# Substitutions in a minibinder against methylated-DNA--protein-cysteine methyltransferase

The target was methylated-DNA--protein-cysteine methyltransferase from Pseudomonadota.

Target sequence: MNKQSQPLVKLNFESDYGVISLCANETGITHLNFIPQIDSEWQSREVDNQLLENNRVQSSIGSVSEPALEQRASAHLLQAKQELCEYFSGTRRHFDVALAPKGTEFQQQVWHALTELDYGQSCSYADIAMKIARPKAVRAVGTANGANPIAIIVPCHRVIGKNGTLTGYAYGLELKQKLLSLEGLSV

Starting binder sequence: SDSRRKLNDEEYEELLEVVRRLARKYGYDLSLELLRKLNPKDGLDMIMEAGERVTKYFRNGAKYVIEPKELVARDADGKVLFEHRK

Backbone model:
Amino acid sequence: MNKQSQPLVKLNFESDYGVISLCANETGITHLNFIPQIDSEWQSREVDNQLLENNRVQSSIGSVSEPALEQRASAHLLQAKQELCEYFSGTRRHFDVALAPKGTEFQQQVWHALTELDYGQSCSYADIAMKIARPKAVRAVGTANGANPIAIIVPCHRVIGKNGTLTGYAYGLELKQKLLSLEGLSV
Amino acid sequence: SDSRRKLNDEEYEELLEVVRRLARKYGYDLSLELLRKLNPKDGLDMIMEAGERVTKYFRNGAKYVIEPKELVARDADGKVLFEHRK
Repeated sequence: MNKQSQPLVKLNFESDYGVISLCANETGITHLNFIPQIDSEWQSREVDNQLLENNRVQSSIGSVSEPALEQRASAHLLQAKQELCEYFSGTRRHFDVALAPKGTEFQQQVWHALTELDYGQSCSYADIAMKIARPKAVRAVGTANGANPIAIIVPCHRVIGKNGTLTGYAYGLELKQKLLSLEGLSV
Repeated sequence: SDSRRKLNDEEYEELLEVVRRLARKYGYDLSLELLRKLNPKDGLDMIMEAGERVTKYFRNGAKYVIEPKELVARDADGKVLFEHRK
């Protein structure tokens, strides 16, 4: 599990649903997270003086990143931001941006099954376990769903309890309910 | 519009002080006035990071490119508004 490309570029922006941080490599989006504020990484860098100094030395020795790969990763980020803005406005139901999440083969199976859930539809963990032909792996599916690195675009918020209960969300149940409400689901 | 978290004036000024202390630690002696010009409170659209390069994009089309050895601010047409080289 050591051949997946590392993220090359990060993009942070504000939305009506929170501050979003996207990461991408040359293949596609690797991460979508909600963060406290748009400049959060600037504050992180303040506490790690050794890392900043080491990066500066490496850059000055002609360690120029591959511009073509960086440009491809940046294009993925800009596409994702545009598609997310359309989704938040209610005009987009499906995402076209390429995805490159890092994870185990089982996690990849779960996340892929999540991307096949339709806008405005919900399912249970058991439904996902059936969809990946692992009907006895419901608990493991729940764990993989919670480890989803690409919120919204891999729509783990669409997994809810069979009784219509919100079962949890990495970014809090208030945001989960807000996303479901955007999609026309009353929970 | 109102679900997005915006910095209040105290939070914004605290952030500017953090940025100023970090800049001074790495050899940039930037005034708070200049930092406010480089980091408009309500005009920031997105921040992109690639390696050691951080780019701040503003809703009016301006962008500020921050690298370990220089800061460059450009307007929407690409004209240099400010340049500070370490």

All structures and outcomes described here came from computational prediction; none was measured.

## Round 1: R53L

Arg53, on the starting binder's second strand, formed a salt bridge with target Glu70. Replacing it with leucine was predicted to diminish binding sharply, so the starting design remained the template. The variant could not be placed reliably on the target. A hydrophobic side chain probably suited this acidic neighbour less well than a flexible, positively charged one.

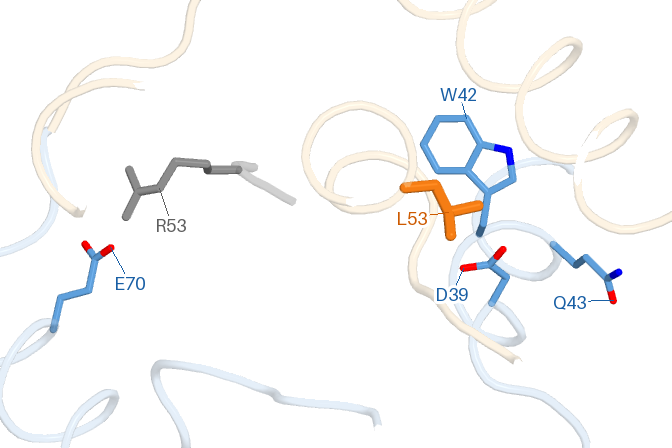
R53L in superposition near target Asp39, Trp42, Gln43 and Glu70, with the old side chain gray, the new one orange and target residues blue. Dashes in these pictures mark polar contacts in a single prediction; the text follows the consensus of the predictions, so the two can differ.

## Round 2: Y26R

Tyr26, in the binder's first helix, had no persistent contact with the target. Arginine left predicted binding essentially unchanged and was not kept. Although the binder shifted, Arg26 also found no lasting partner, suggesting that this position contributed little.

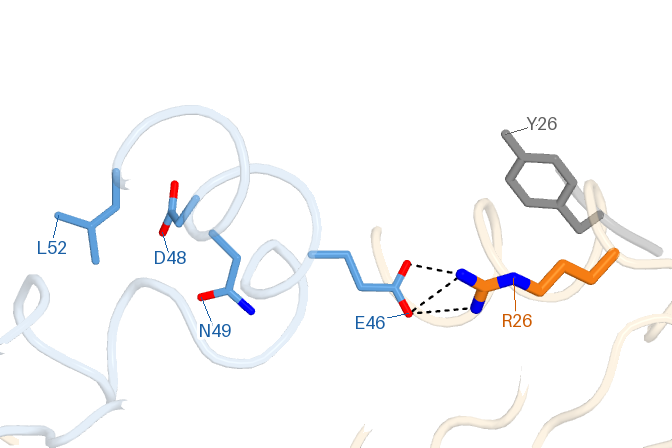
Y26R with target Glu46, Asp48, Asn49 and Leu52.

## Round 3: R4F

Binder loop residue Arg4 lay against target Glu14, Ser15 and Asp16, forming a salt bridge with the last. Phenylalanine was predicted to boost binding, and this variant became the template.

Phe4 only grazed target Gln37. As the binder shifted, its Leu44 and Ile47 lost contact with target Ile38, and Ile47 also left target Asp39. These contact changes did not explain the gain.

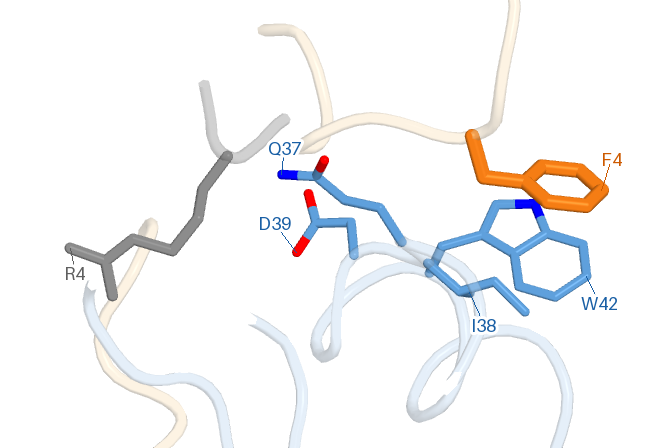
R4F in superposition near target Gln37, Ile38, Asp39 and Trp42.

## Round 4: L22F

In the new template, Leu22 of the first helix rested against target Asp48 and Leu52. The phenylalanine substitution was predicted to diminish binding and was dropped.

Phe22 met target Trp42 instead, while binder Leu44 and Ile47 regained the contacts lost in round 3. The larger ring may have fitted poorly where leucine had sat, displacing the helix.

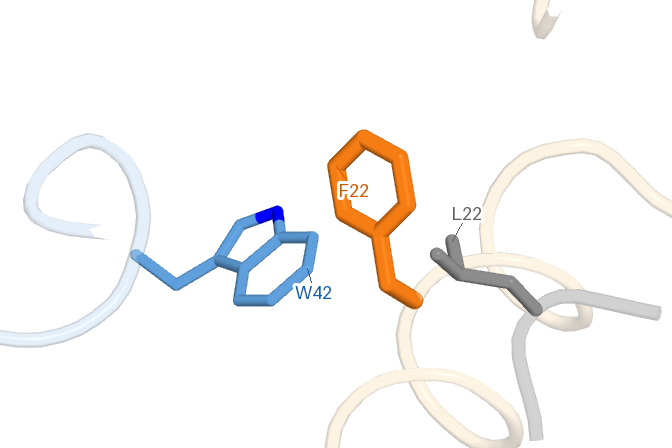
L22F in superposition beside target Trp42.

## Round 5: L22E

The same binder leucine, in contact with target Asp48 and Leu52, was changed to glutamate. Predicted binding diminished, and the template was retained.

Glu22 had no stable partner, and the binder again shifted to restore the earlier contacts of its Leu44 and Ile47. In this template, a carboxylate may have been repelled by target Asp48 while offering little to hydrophobic Leu52.

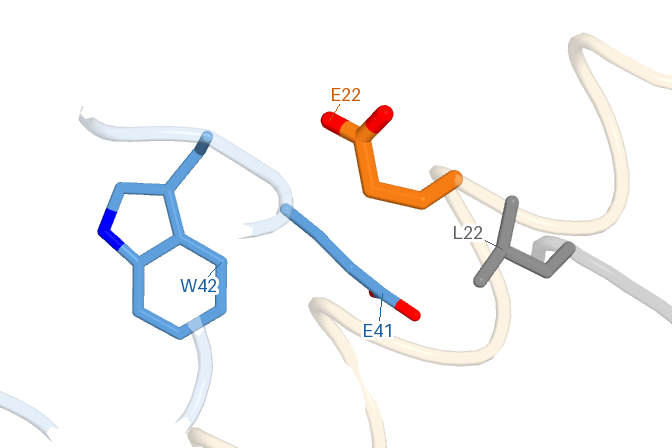
L22E in superposition near target Glu41 and Trp42.

## Round 6: L44F

Leu44, in the loop preceding the binder's first strand, made no consistent target contact in the template. Phenylalanine here was predicted to diminish binding and was not carried forward.

Phe44 reached target Ile38, but the binder adopted a different orientation. Accommodating the ring possibly cost more than the added hydrophobic contact supplied.

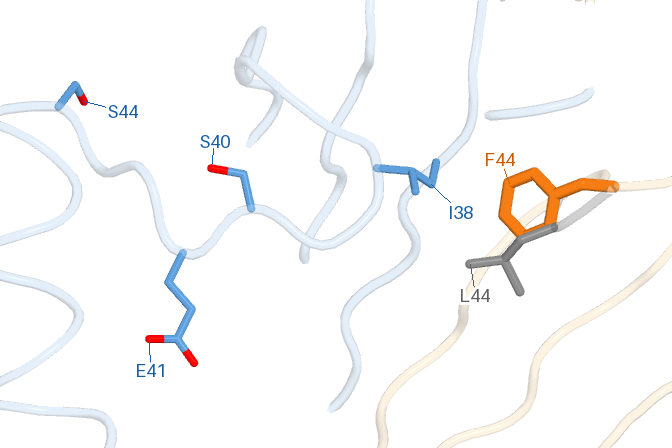
L44F with target Ile38, Ser40, Glu41 and Ser44.

## Round 7: L44A/E49M

Binder Leu44, which lacked a regular partner, became alanine, and Glu49 became methionine. Glu49, on the first strand, had lain against target Lys10, with a hydrogen bond joining their backbones. Together the substitutions were predicted to diminish binding greatly, and neither was kept.

No dependable arrangement of the complex emerged. Methionine could in principle preserve the backbone bond, but not a charge attraction to lysine. That loss, the shorter loop side chain or both may have been responsible.

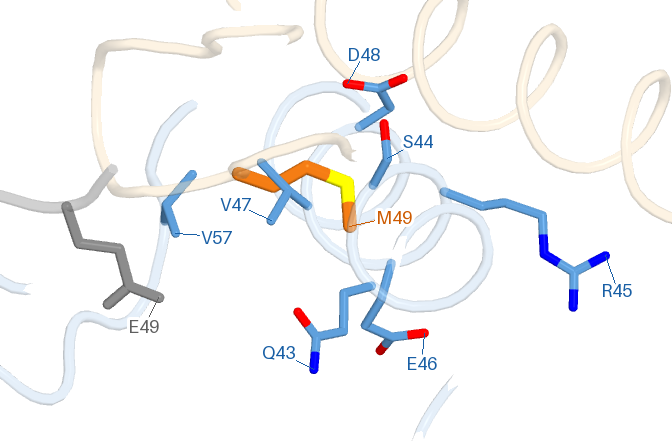
E49M in superposition near target Gln43, Arg45, Glu46 and Asp48.

## Round 8: R53L

R53L was tested again, now alongside Phe4, in a template where Arg53 still paired with target Glu70. Modelled binding diminished steeply, leaving the template as it was. The binder again had no well-defined placement, suggesting that leucine was unsuitable here with either residue at position 4.

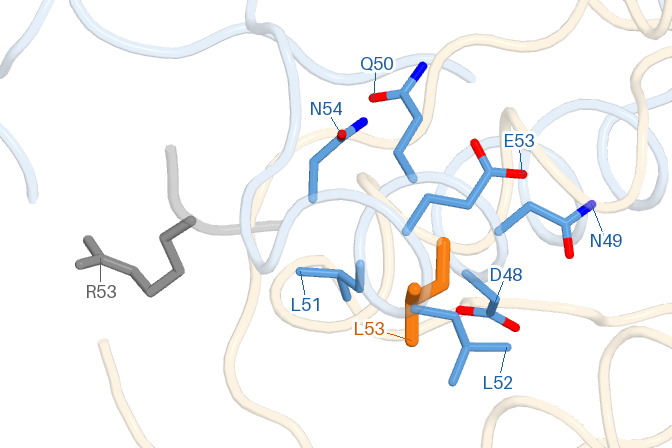
R53L in superposition near target residues Asp48 through Asn54.

## Round 9: L22E/K56Y

This round combined substitutions in the binder's first helix and second strand. Leu22 had touched target Asp48 and Leu52, while Lys56 had formed a hydrogen bond with target Ser44 and a salt bridge with Asp48. The pair was predicted to boost binding substantially, and both entered the template.

The binder sat differently, with Tyr56 against target Leu52 and Glu22 just brushing that residue. Because L22E alone had been unfavorable in the same template, the gain pointed to K56Y, perhaps through its ring covering the hydrophobic leucine. Whether tyrosine needed Glu22 to have this effect was not tested.

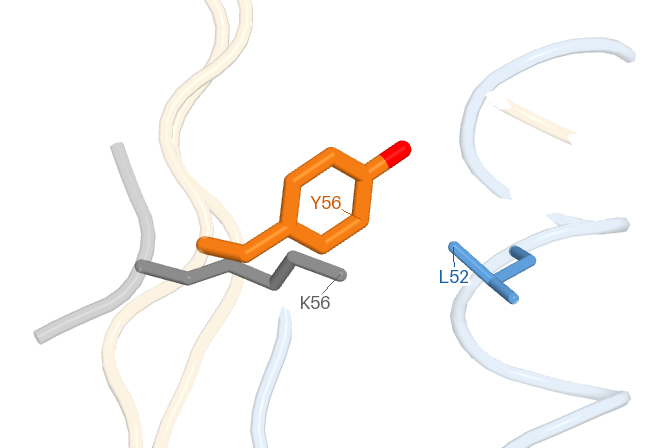
K56Y in superposition beside target Leu52.

## Round 10: L15K/I47W

Leu15, in the binder's first helix, contacted target Asp48. Ile47, on its first strand, touched target Leu51 and Leu52 and shared a backbone hydrogen bond with Asn12. Introducing lysine and tryptophan, respectively, was predicted to diminish binding, so the template stood.

Lys15 made no lasting contact. Trp47 kept the backbone bond, added another hydrogen bond to target Asn12 and lay against Asn12 and Val19. In the shifted complex, binder Glu49 also bonded to Asn12, but binder Val18 and Leu44 left target Leu52 and Leu51, respectively. Lost hydrophobic contact may have outweighed the new bonds, although neither substitution was isolated.

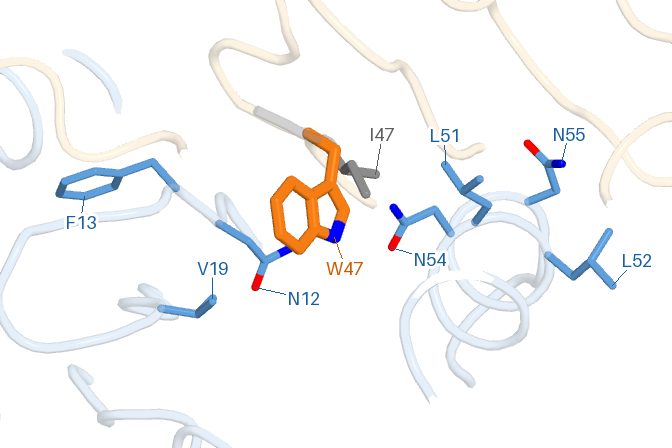
I47W with target Asn12, Phe13, Val19, Leu51 and Leu52.

## Round 11: S1N/L44R

Two binder loop residues were replaced: Ser1, which lightly touched target Asp16, and Leu44, which rested on target Leu51. Binding was predicted to diminish severely, and the pair was discarded.

The variant's position on the target was uncertain. Placing charged arginine at a hydrophobic contact was a plausible cause, but an effect of Asn1 could not be excluded.

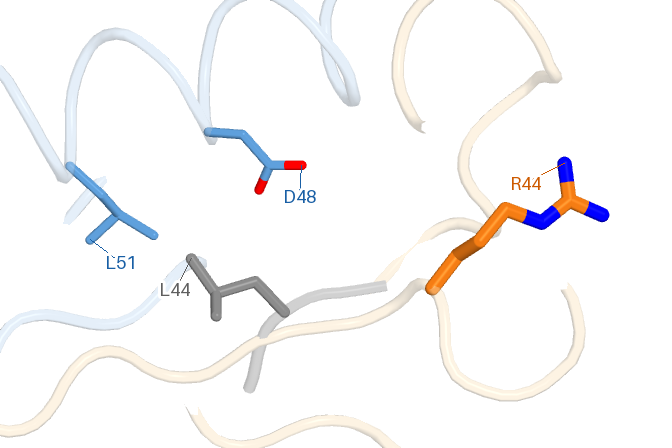
L44R in superposition near target Asp48 and Leu51.

## Round 12: Y64A

Tyr64, on the binder's third strand, had no sustained contact with the target. Shortening it to alanine was predicted to boost binding, and the variant became the template.

Ala64 did not engage the target either, but the binder shifted. Its Val18 moved from target Leu52 to Asp39, its Leu44 moved from target Leu51 to Ile38, and its Ile47 also reached Ile38. The benefit was presumably indirect, perhaps arising from altered packing within the binder.

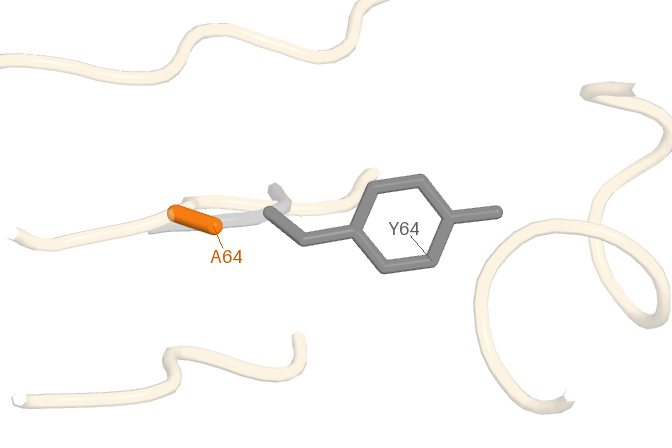
Y64A, with no target residue near enough to be drawn.

## Round 13: R5G

Binder loop residue Arg5 had no regular partner on the target. With glycine in its place, predicted binding was about the same, and the template was kept. Gly5 likewise made no stable contact, suggesting that the interface did not depend on this side chain.

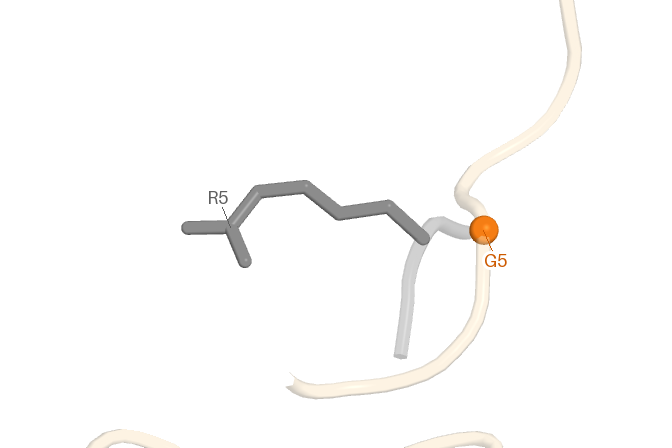
R5G, with no target residue within drawing range.

## Round 14: R53K

Binder Arg53, salt-bridged to target Glu70, was exchanged for lysine. The substitution had little effect on computed binding and was not adopted.

The binder shifted, and Lys53 held no persistent contact. A fixed salt bridge therefore seemed dispensable. Given the results with leucine, positive charge or a flexible polar side chain probably mattered more.

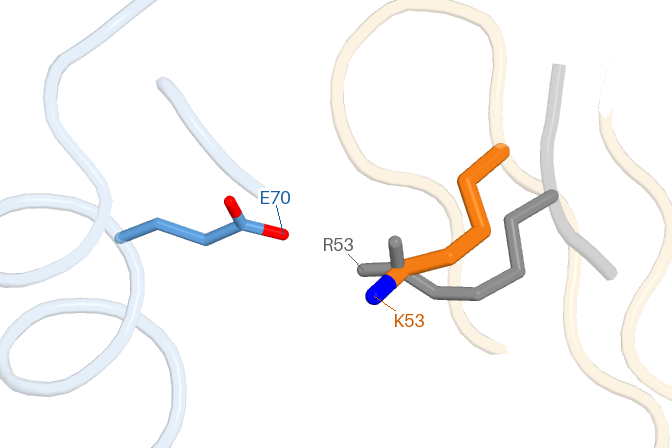
R53K beside target Glu70.

## Round 15: V18A

Val18, in the binder's first helix, lay against target Asp39. Alanine was predicted to leave binding roughly unchanged, and valine stayed in the template.

Ala18 lost that contact, but binder Glu14 gained a hydrogen bond to target Ser40, and binder Leu44 and Ile47 moved from target Ile38 to Trp42. This shift may have compensated for the smaller side chain.

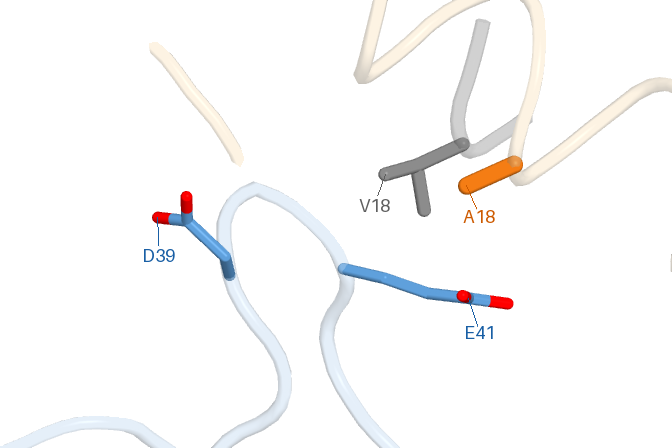
V18A with target Asp39 and Glu41.

## Round 16: E49W/R53Y

Aromatic residues replaced binder Glu49, which lay against target Lys10 and bonded to its backbone, and binder Arg53, which paired with target Glu70. This combination was predicted to diminish binding drastically and was not retained.

Trp49 preserved the backbone bond and touched target Lys10 and Asn12, whereas Tyr53 had no steady partner. Binder Met48 shifted from target Ser74 to Leu78, and binder Ala50 lost target Glu70. Removing two charges complementary to the target was a likely cause, though their contributions could not be separated.

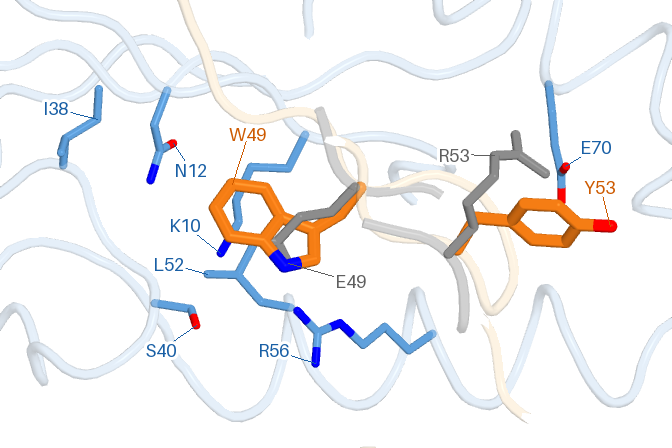
E49W/R53Y with nearby target residues, including Lys10, Asn12 and Glu70.

## The final design and the target's preferences

The best design was the round 12 template, carrying R4F/L22E/K56Y/Y64A. Together these substitutions were predicted to boost binding greatly over the start, and the interface was modelled with confidence.

Final binder sequence: SDSFRKLNDEEYEELLEVVRREARKYGYDLSLELLRKLNPKDGLDMIMEAGERVTYYFRNGAKAVIEPKELVARDADGKVLFEHRK

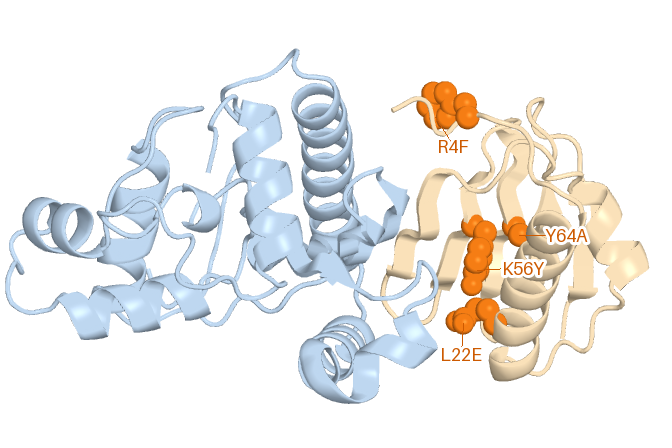
The whole final complex, with the target pale blue, the binder pale orange and side chains differing from the start shown as orange spheres.

The predictions favored a binder whose first strand paired with a target strand, through backbone hydrogen bonds from binder Ile47 and Glu49 to target Asn12 and Lys10, respectively. Nonpolar binder side chains surrounded this pairing: Met46 on target Leu11, Leu78 and Lys81; Met48 on Leu11 and Ser74; Ala50 on Val9 and Glu70; and Leu44 and Ile47 on Ile38.

Complementary charges completed the interface. Binder Asp45 paired with target Lys81, Arg53 with Glu70, Arg21 with Asp39 and Glu41, and Lys25 with Glu41. Binder positions 21, 25, 45, 46, 48 and 50 were never varied, so their roles rested on modelled contacts alone.

Among the binder positions tested, the predictions favored arginine or lysine at 53 and leucine at 44. They also favored phenylalanine at 4, tyrosine at 56 alongside Glu22, and alanine at 64, although none of these residues was a steady contact in the final interface. They disfavored leucine at 53 and phenylalanine at 22 or 44. Paired substitutions argued less conclusively against alanine or arginine at 44, lysine at 15, tryptophan at 47, tyrosine at 53 and hydrophobic replacements for Glu49.